# Editing a nanobody against a NusA N-terminal domain-containing protein

The target was the transcription factor NusA N-terminal domain-containing protein from an Actinomycetota bacterium.

Target sequence, possibly a single domain: MKLGSDIKQAIESLALDKGVDVDSMYEALVSAFRSAYMRIPGAAEEARVTLDPDSGEITVYAQELDVDGNVIKEWEPDISDSDLEE

Starting nanobody, numbered sequentially along the chain: QVQLAESGGGLVQPGGSLRLSCSASGGYDGLDSMGWYRQAPGKQRELVASITISGPVKTNYADSVKGRFTISRDNVEKRVYLEMNNLKPEDTAVYYCNALRRVFAYWGQGTQVTVSS

Computed backbone of the complex, before any changes:
């Protein structure tokens, strides 16, 4: 998924207007995407989400952890198996 | 903004070795971690190895490469390395350098590694 330049500009303008750190606004957005993924039937039990600040690309990574919490596998899940009625 | 540059890919025979290098500019000291992902044709991009940049060294390896690959960092030269030994045909992929700062991910252009007779 990719954020458009208009949305990025709106987020940055809102952060300035509200006196909020821009990075914190992006972190909240990314956290919302992680939560949305975790609600999909068949989602992995653990996940990480990142934002590429140059492209605006948001990427979900499904994760497998060991008993100590170390990531032992990480992959991009096939979300296109989801219903595309959006 | 962090910029990543990769080198060291190539063609090698099974059992051979390669060393990948990734230099980071424009924010290395602020990074949480750097690492390597790989993607073979028709497959999902997957973690290979990662290493912390800020704080004490902690490494992480995919099970498929443990004992064969070693990741290391040079905080003075602002680089990470992936030493790949005992390479197998299934290691054939484009290898991408990656850096993380909080939720922000930065990617290199990718370097091809081909393991074939």
């Amino acid at each position: 998924m990719k954020l458009g330049s208009d949305i990025k500009q709106a987020i940055e303008s809102l952060a300035l207007d509200k006196g909020v750190d821009v990075d914190s606004m992006y972190e909240a957005l990314v956290s919302a995407f992680r939560s949305a993924y975790m609600r999909i039937p068949g989602a992995a039990e653990e996940a990480r989400v990142t934002l590429d600040p140059d492209s605006g690309e948001i990427t979900v990574y499904a994760q497998e952890l060991d008993v100590d919490g170390n990531v032992i596998k990480e992959w991009e899940p096939d979300i296109s198996d989801s219903d595309l009625e959006e | 903004q962090v910029q990543l540059a990769e080198s060291g890919g190539g063609l090698v025979q099974p059992g051979g070795s390669l060393r990948l290098s990734c230099s980071a500019s424009g924010g290395y000291d602020g990074l949480d971690s750097m690492g390597w992902y790989r993607q073979a044709p028709g497959k999902q991009r997957e973690l290979v190895a990662s290493i912390t940049i800020s704080g004490p060294v902690k490494t992480n390896y995919a099970d498929s490469v443990k004992g064969r690959f070693t990741i290391s960092r040079d905080n003075v030269e602002k680089r990470v390395y992936l030493e790949m030994n005992n390479l197998k045909p299934e290691d054939t992929a484009v290898y991408y350098c990656n850096a993380l700062r909080r939720v922000f991910a930065y990617w290199g252009q990718g370097t091809q590694v081909t393991v074939s007779s």

Every structure and binding outcome described here was computed rather than measured.

## 1. V103N

The V103N mutant, edited in CDR3, was built from the starting nanobody, which served as the reference until bettered. It was predicted to be the weaker binder and was set aside.

V103 had rested against target helix residues E27 and V30 while its backbone hydrogen-bonded to that of target L51. Asparagine kept these contacts and added a hydrogen bond to E27. Target R48 gained a hydrogen bond with the backbone of binder R102 but lost one with binder Y37. The new bonds may not have repaid the cost of partly burying a polar amide.

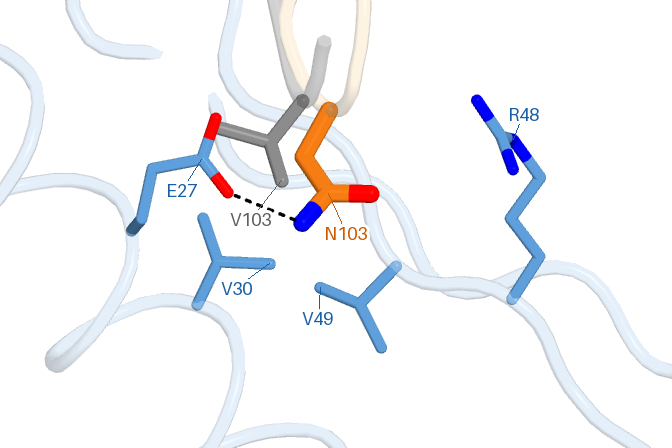
V103N, with the old side chain in gray, the new one in orange, and target E27, V30 and R48 in blue. Throughout, dashed lines are the polar contacts of just the one model drawn; only those that persist from model to model count as bonds in the text.

## 2. F104W

The CDR3 mutant F104W was a better predicted binder than the reference and took its place.

Phenylalanine had touched target D23, Y26, L51 and P53. Tryptophan stayed against Y26, L51 and P53 and formed a hydrogen bond to D23. Binder V103 also settled against target L51, while binder Q1 lost its packing with target D54. The larger ring probably covered this mostly nonpolar patch more fully, and its NH offers a donor that phenylalanine lacks.

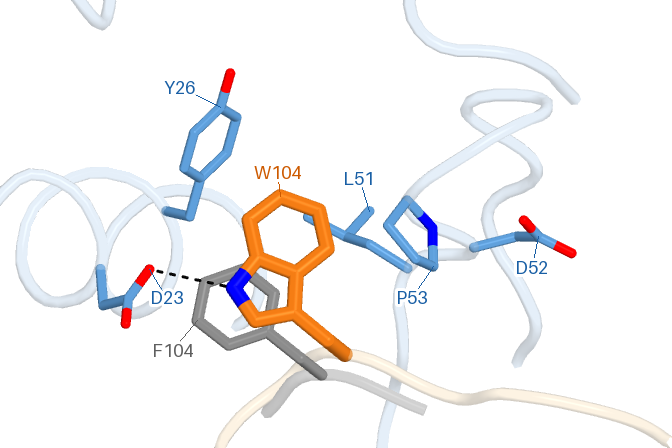
F104W beside target D23, Y26, L51 and P53.

## 3. A105Y

According to the model, A105Y in CDR3 likely diminished binding, so the reference kept alanine.

A105 had lain against T50 on a target strand, with a backbone hydrogen bond to target L51. Tyrosine preserved both and reached target R48 and Y61. However, binder framework residue Y37 lost its contacts with those same residues, and binder R45 lost a salt bridge to target E76. The ring seems to have competed for surface the framework already used.

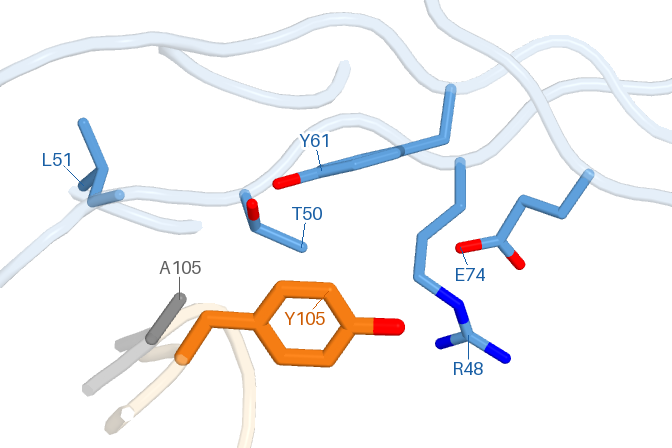
A105Y with target R48, T50, L51 and Y61.

## 4. Y106M

The Y106M mutant, edited at the end of CDR3, was built from the F104W reference. It was the stronger binder in the prediction, and both edits were carried forward.

Tyrosine and methionine each leaned on target loop residue P53. Binder Q1 gained contact with that proline, while binder V103 lost its packing against target L51. A flexible nonpolar chain may have fitted the proline better, though such similar contacts do not clearly explain the gain.

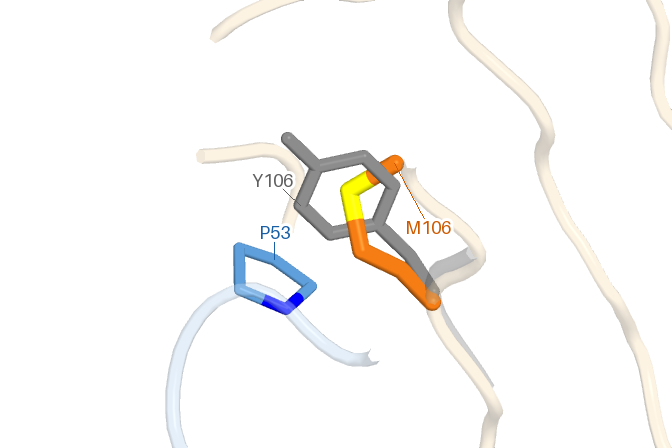
Y106M next to target P53.

## 5. A105V

The A105V mutant was computed to be a worse binder than the reference and was dropped.

Like alanine, valine touched target T50 and made the backbone bond to target L51. Binder V103 even regained its packing against L51. The contacts leave the result unexplained, although a branched side chain may be awkward where the two backbones run so close.

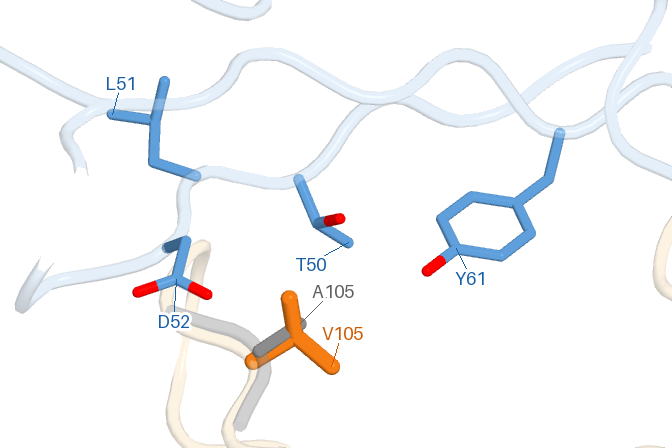
A105V among target T50, L51, D52 and Y61.

## 6. R102T

By the model's account, R102T in CDR3 likely weakened binding, and the reference stood.

In the reference, R102 formed salt bridges with target D21, D23 and E27. Threonine made no lasting contact with the target, and binder W104 lost its hydrogen bond to D23. A short, neutral side chain presumably had little to offer this acidic cluster.

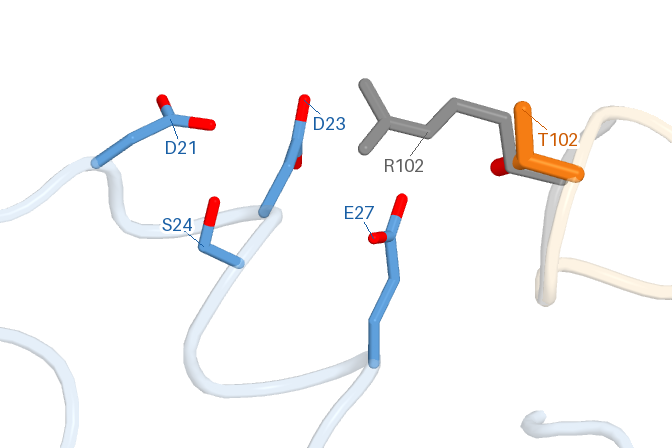
R102T with target D21, D23, S24 and E27.

## 7. V103W

Built from the reference, the V103W mutant was predicted to be the weaker binder and was not kept.

Tryptophan retained valine's contacts with target E27 and V30 and the backbone bond to L51, and its ring spread onto target D23, Y26 and L51. Meanwhile, binder R101 lost its salt bridge to D23, and binder R102 lost those to target D21 and E27. The extra bulk apparently gained surface at the expense of neighboring charge pairs.

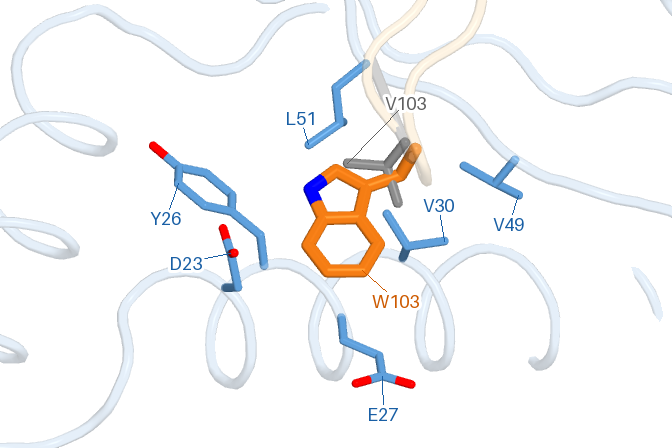
V103W among target D23, Y26, E27, V30 and L51.

## 8. R102K

The R102K mutant was about as good a predicted binder as the reference, which kept its arginine.

Lysine only grazed target E27, replacing arginine's salt bridges to target D21, D23 and E27. D23 also lost its salt bridge with binder R101 and its hydrogen bond with binder W104. Set beside threonine, this tolerance suggests that positive charge near the acidic cluster mattered more than any particular pairing.

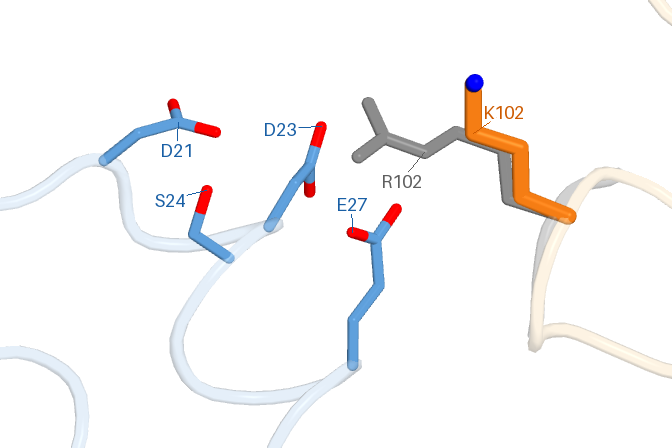
R102K beside target D21, D23, S24 and E27.

## 9. K58S

The model indicated that K58S in CDR2 likely had little effect on binding, and the edit was not adopted.

K58 had hydrogen-bonded to target loop residue N70, whereas serine found no steady partner. The bond was probably worth little, as is common for exposed polar groups that water can satisfy equally well.

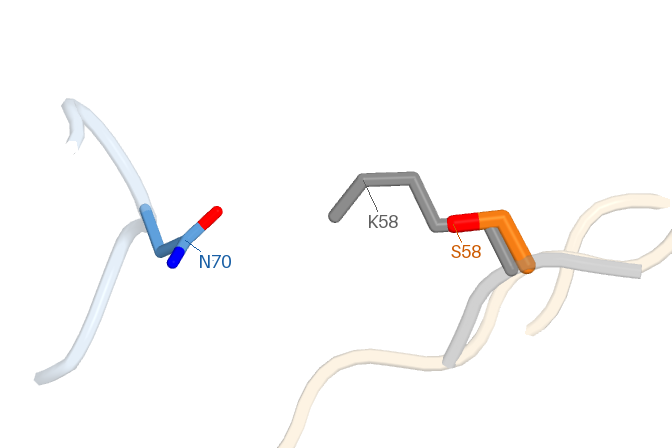
K58S with target N70.

## 10. R102D

The R102D mutant was made from the reference and was modelled as the weaker binder, so arginine stayed.

Aspartate gave up the salt bridges to target D21, D23 and E27 and held no stable contact of its own. Binder R101 and W104 lost their bonds to D23, although W104 newly touched target D52. An acid facing other acids should be repelled, and the result fitted the apparent preference for positive charge here.

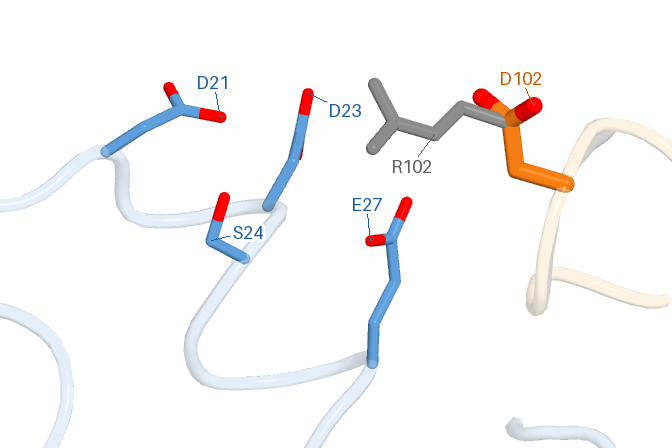
R102D with target D21, D23, S24 and E27.

## 11. L100R

The CDR3 mutant L100R was a worse predicted binder than the reference and was discarded.

Leucine had only brushed target R48 and T50. Arginine lay against R48, bringing positive charges together, and binder Y37 lost its hydrogen bond to that residue. Repulsion is a plausible cause: even on a largely acidic target, an added positive charge can meet a basic neighbor.

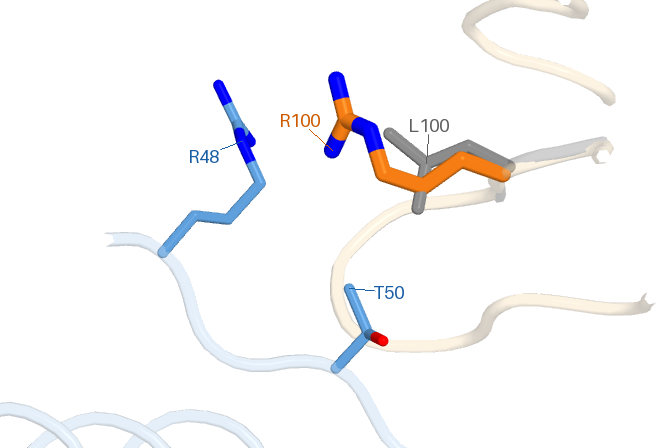
L100R beside target R48 and T50.

## 12. W104M

Judging from the model, W104M likely diminished binding by a large margin. The reference retained tryptophan.

Methionine still touched target Y26, L51 and P53 but lacked the hydrogen bond to target D23. That bond had also vanished in R102K without a clear predicted penalty, so it is unlikely to be the whole explanation. A thin, flexible chain probably could not replace a broad, rigid ring.

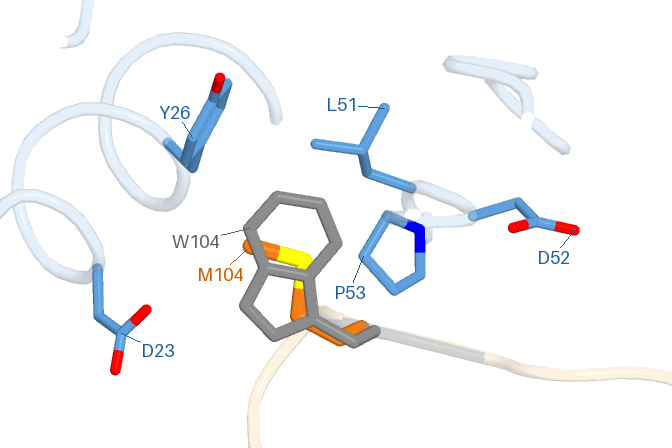
W104M among target D23, Y26, L51 and P53.

## 13. R101N

The CDR3 mutant R101N was derived from the reference. It was predicted to be by far the weaker binder and was rejected.

R101 had formed a salt bridge with target D23. With asparagine, the nanobody could not be placed reliably on the target, so its contacts are unknown. Arginine may help anchor or shape the loop, but the bridge alone does not account for the drop, since R102K had lost it too.

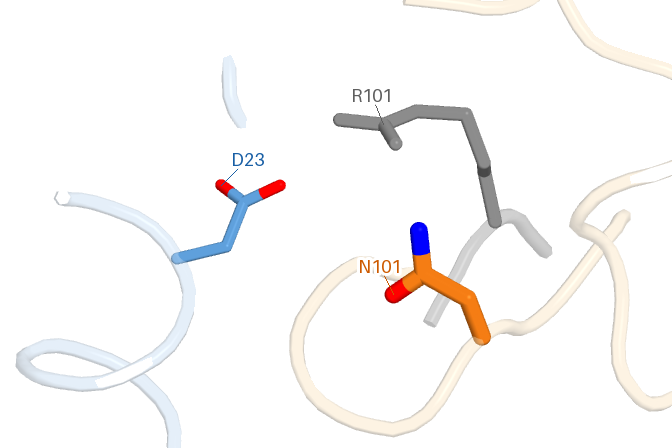
R101N with target D23.

## 14. V103F

In the prediction, the V103F mutant was a worse binder than the reference, and valine remained.

Phenylalanine kept the contacts with target E27 and V30 and the backbone bond to L51, and extended to target D23 and Y26. Binder R102 lost its salt bridge to target D21 and its packing against D23, while binder W104 lost its bond to D23. As with tryptophan, a large ring here appeared to crowd its neighbors.

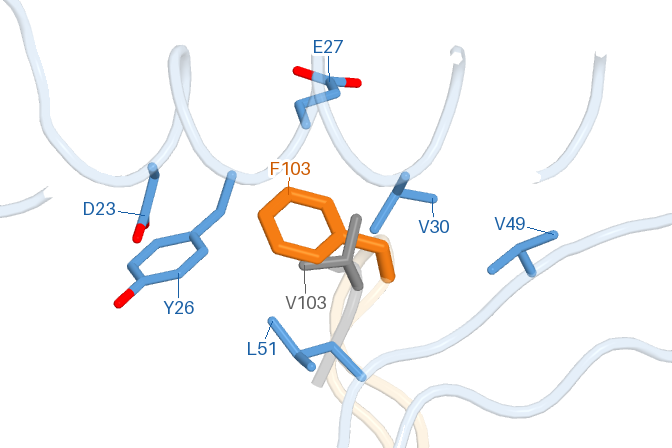
V103F among target D23, Y26, E27 and V30.

## 15. W104V

The model suggested that W104V likely reduced binding greatly, leaving the reference unchanged.

Of tryptophan's target partners D23, Y26, L51 and P53, valine reached only P53. Binder Q1 and M106 both lost contact with that proline, although binder V103 picked up target Y26. Valine was probably too small to span the patch, strengthening the case for a large aromatic residue.

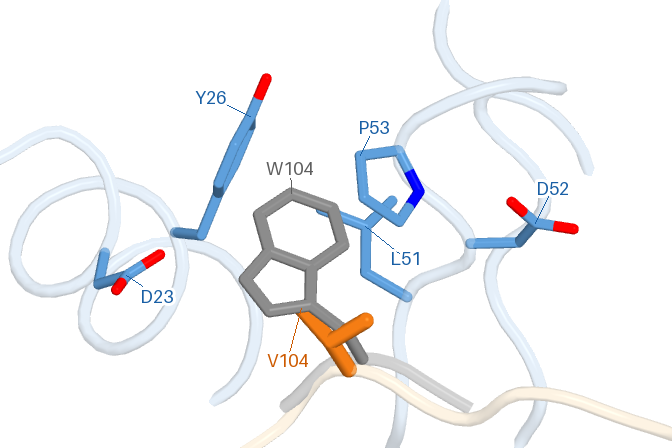
W104V with target D23, Y26, L51 and P53.

## 16. A105T

The A105T mutant was built from the reference, came out as the weaker predicted binder, and went no further.

Threonine reproduced alanine's contact with target T50 and its backbone bond to target L51, so the contacts offer no explanation. Threonine resembles valine in shape, and their shared outcome hints that size or branching mattered more than polarity.

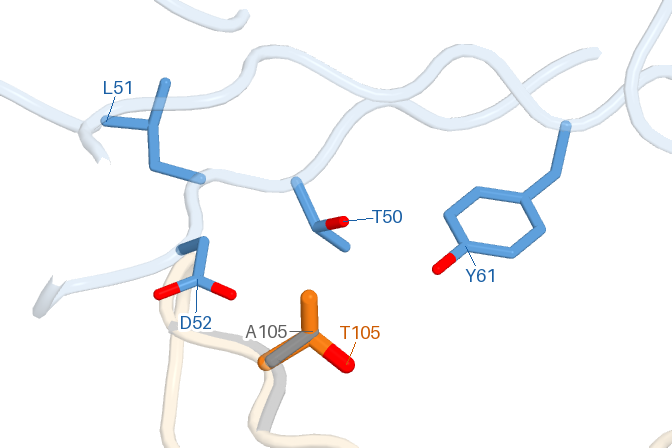
A105T beside target T50, L51, D52 and Y61.

## 17. A105Y

Now made in the presence of Y106M, the A105Y mutant was computed to be a far worse binder than the reference and was again set aside.

Tyrosine once more added target R48 and Y61 to alanine's contacts, and binder Y37 again lost its bond to R48. This time binder R45 lost its backbone hydrogen bond and packing with target E76. Disruption in both backgrounds suggests that bulk here interfered with the seating of the framework.

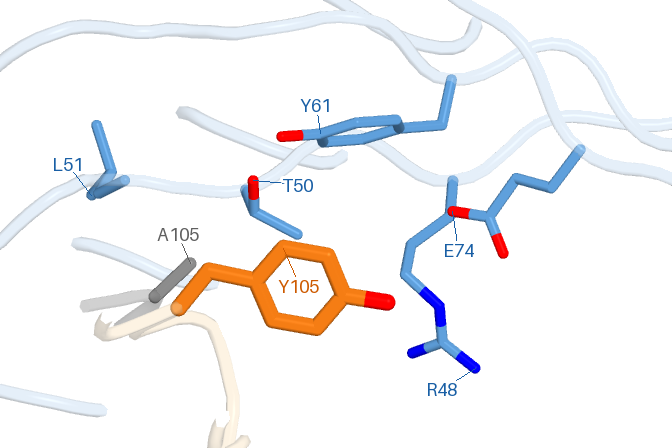
A105Y among target R48, T50, Y61 and E74.

## 18. L100E

From what the model showed, L100E likely left binding about the same, and the reference kept leucine.

Glutamate exchanged leucine's faint contacts with target R48 and T50 for a salt bridge to R48. This charge suited the site better than arginine's had, but the attraction may only have offset the cost of stripping water from the charged groups.

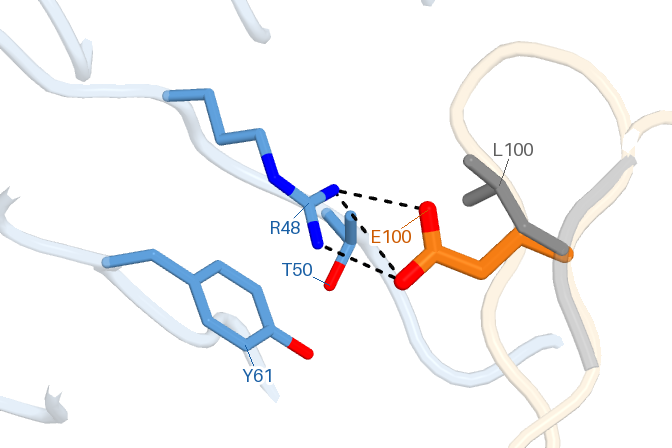
L100E with target R48, T50 and Y61.

## The final design and what this target wants

The best design carried F104W and Y106M. It was predicted to bind far better than the starting nanobody, with moderate confidence in the modelled interface.

Final sequence: QVQLAESGGGLVQPGGSLRLSCSASGGYDGLDSMGWYRQAPGKQRELVASITISGPVKTNYADSVKGRFTISRDNVEKRVYLEMNNLKPEDTAVYYCNALRRVWAMWGQGTQVTVSS

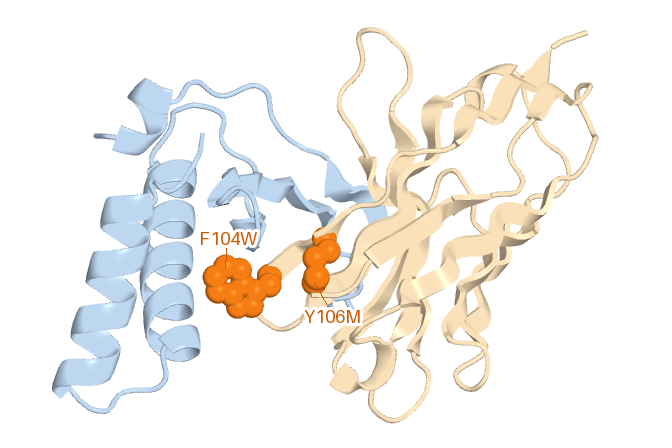
The final complex, with the target in pale blue, the binder in pale orange, and the F104W and Y106M side chains as orange spheres.

The predictions favored a CDR3 whose backbone paired with target L51 through binder positions 103 and 105, with compact side chains at both: valine and alanine, respectively. Position 104 did best with tryptophan across target Y26, L51 and P53, and position 106 with methionine against P53. Facing the target's acidic D21, D23 and E27, the model favored arginine at binder position 101 and either arginine or lysine at 102.

Binder framework residues Y37, Q44, R45, L47, N60 and D63 extended the interface over target R48, Y61 and the stretch from V71 to E76, though none was edited. Serine at binder position 58 and glutamate at 100 were tolerated without predicted benefit.

In the binder, the predictions argued against arginine at 100, asparagine at 101, loss of positive charge at 102, an amide or aromatic ring at 103, smaller nonaromatic residues at 104, and enlarging A105. Above all, they disfavored bulk that made new contacts while displacing those of the CDR3 arginines or the framework.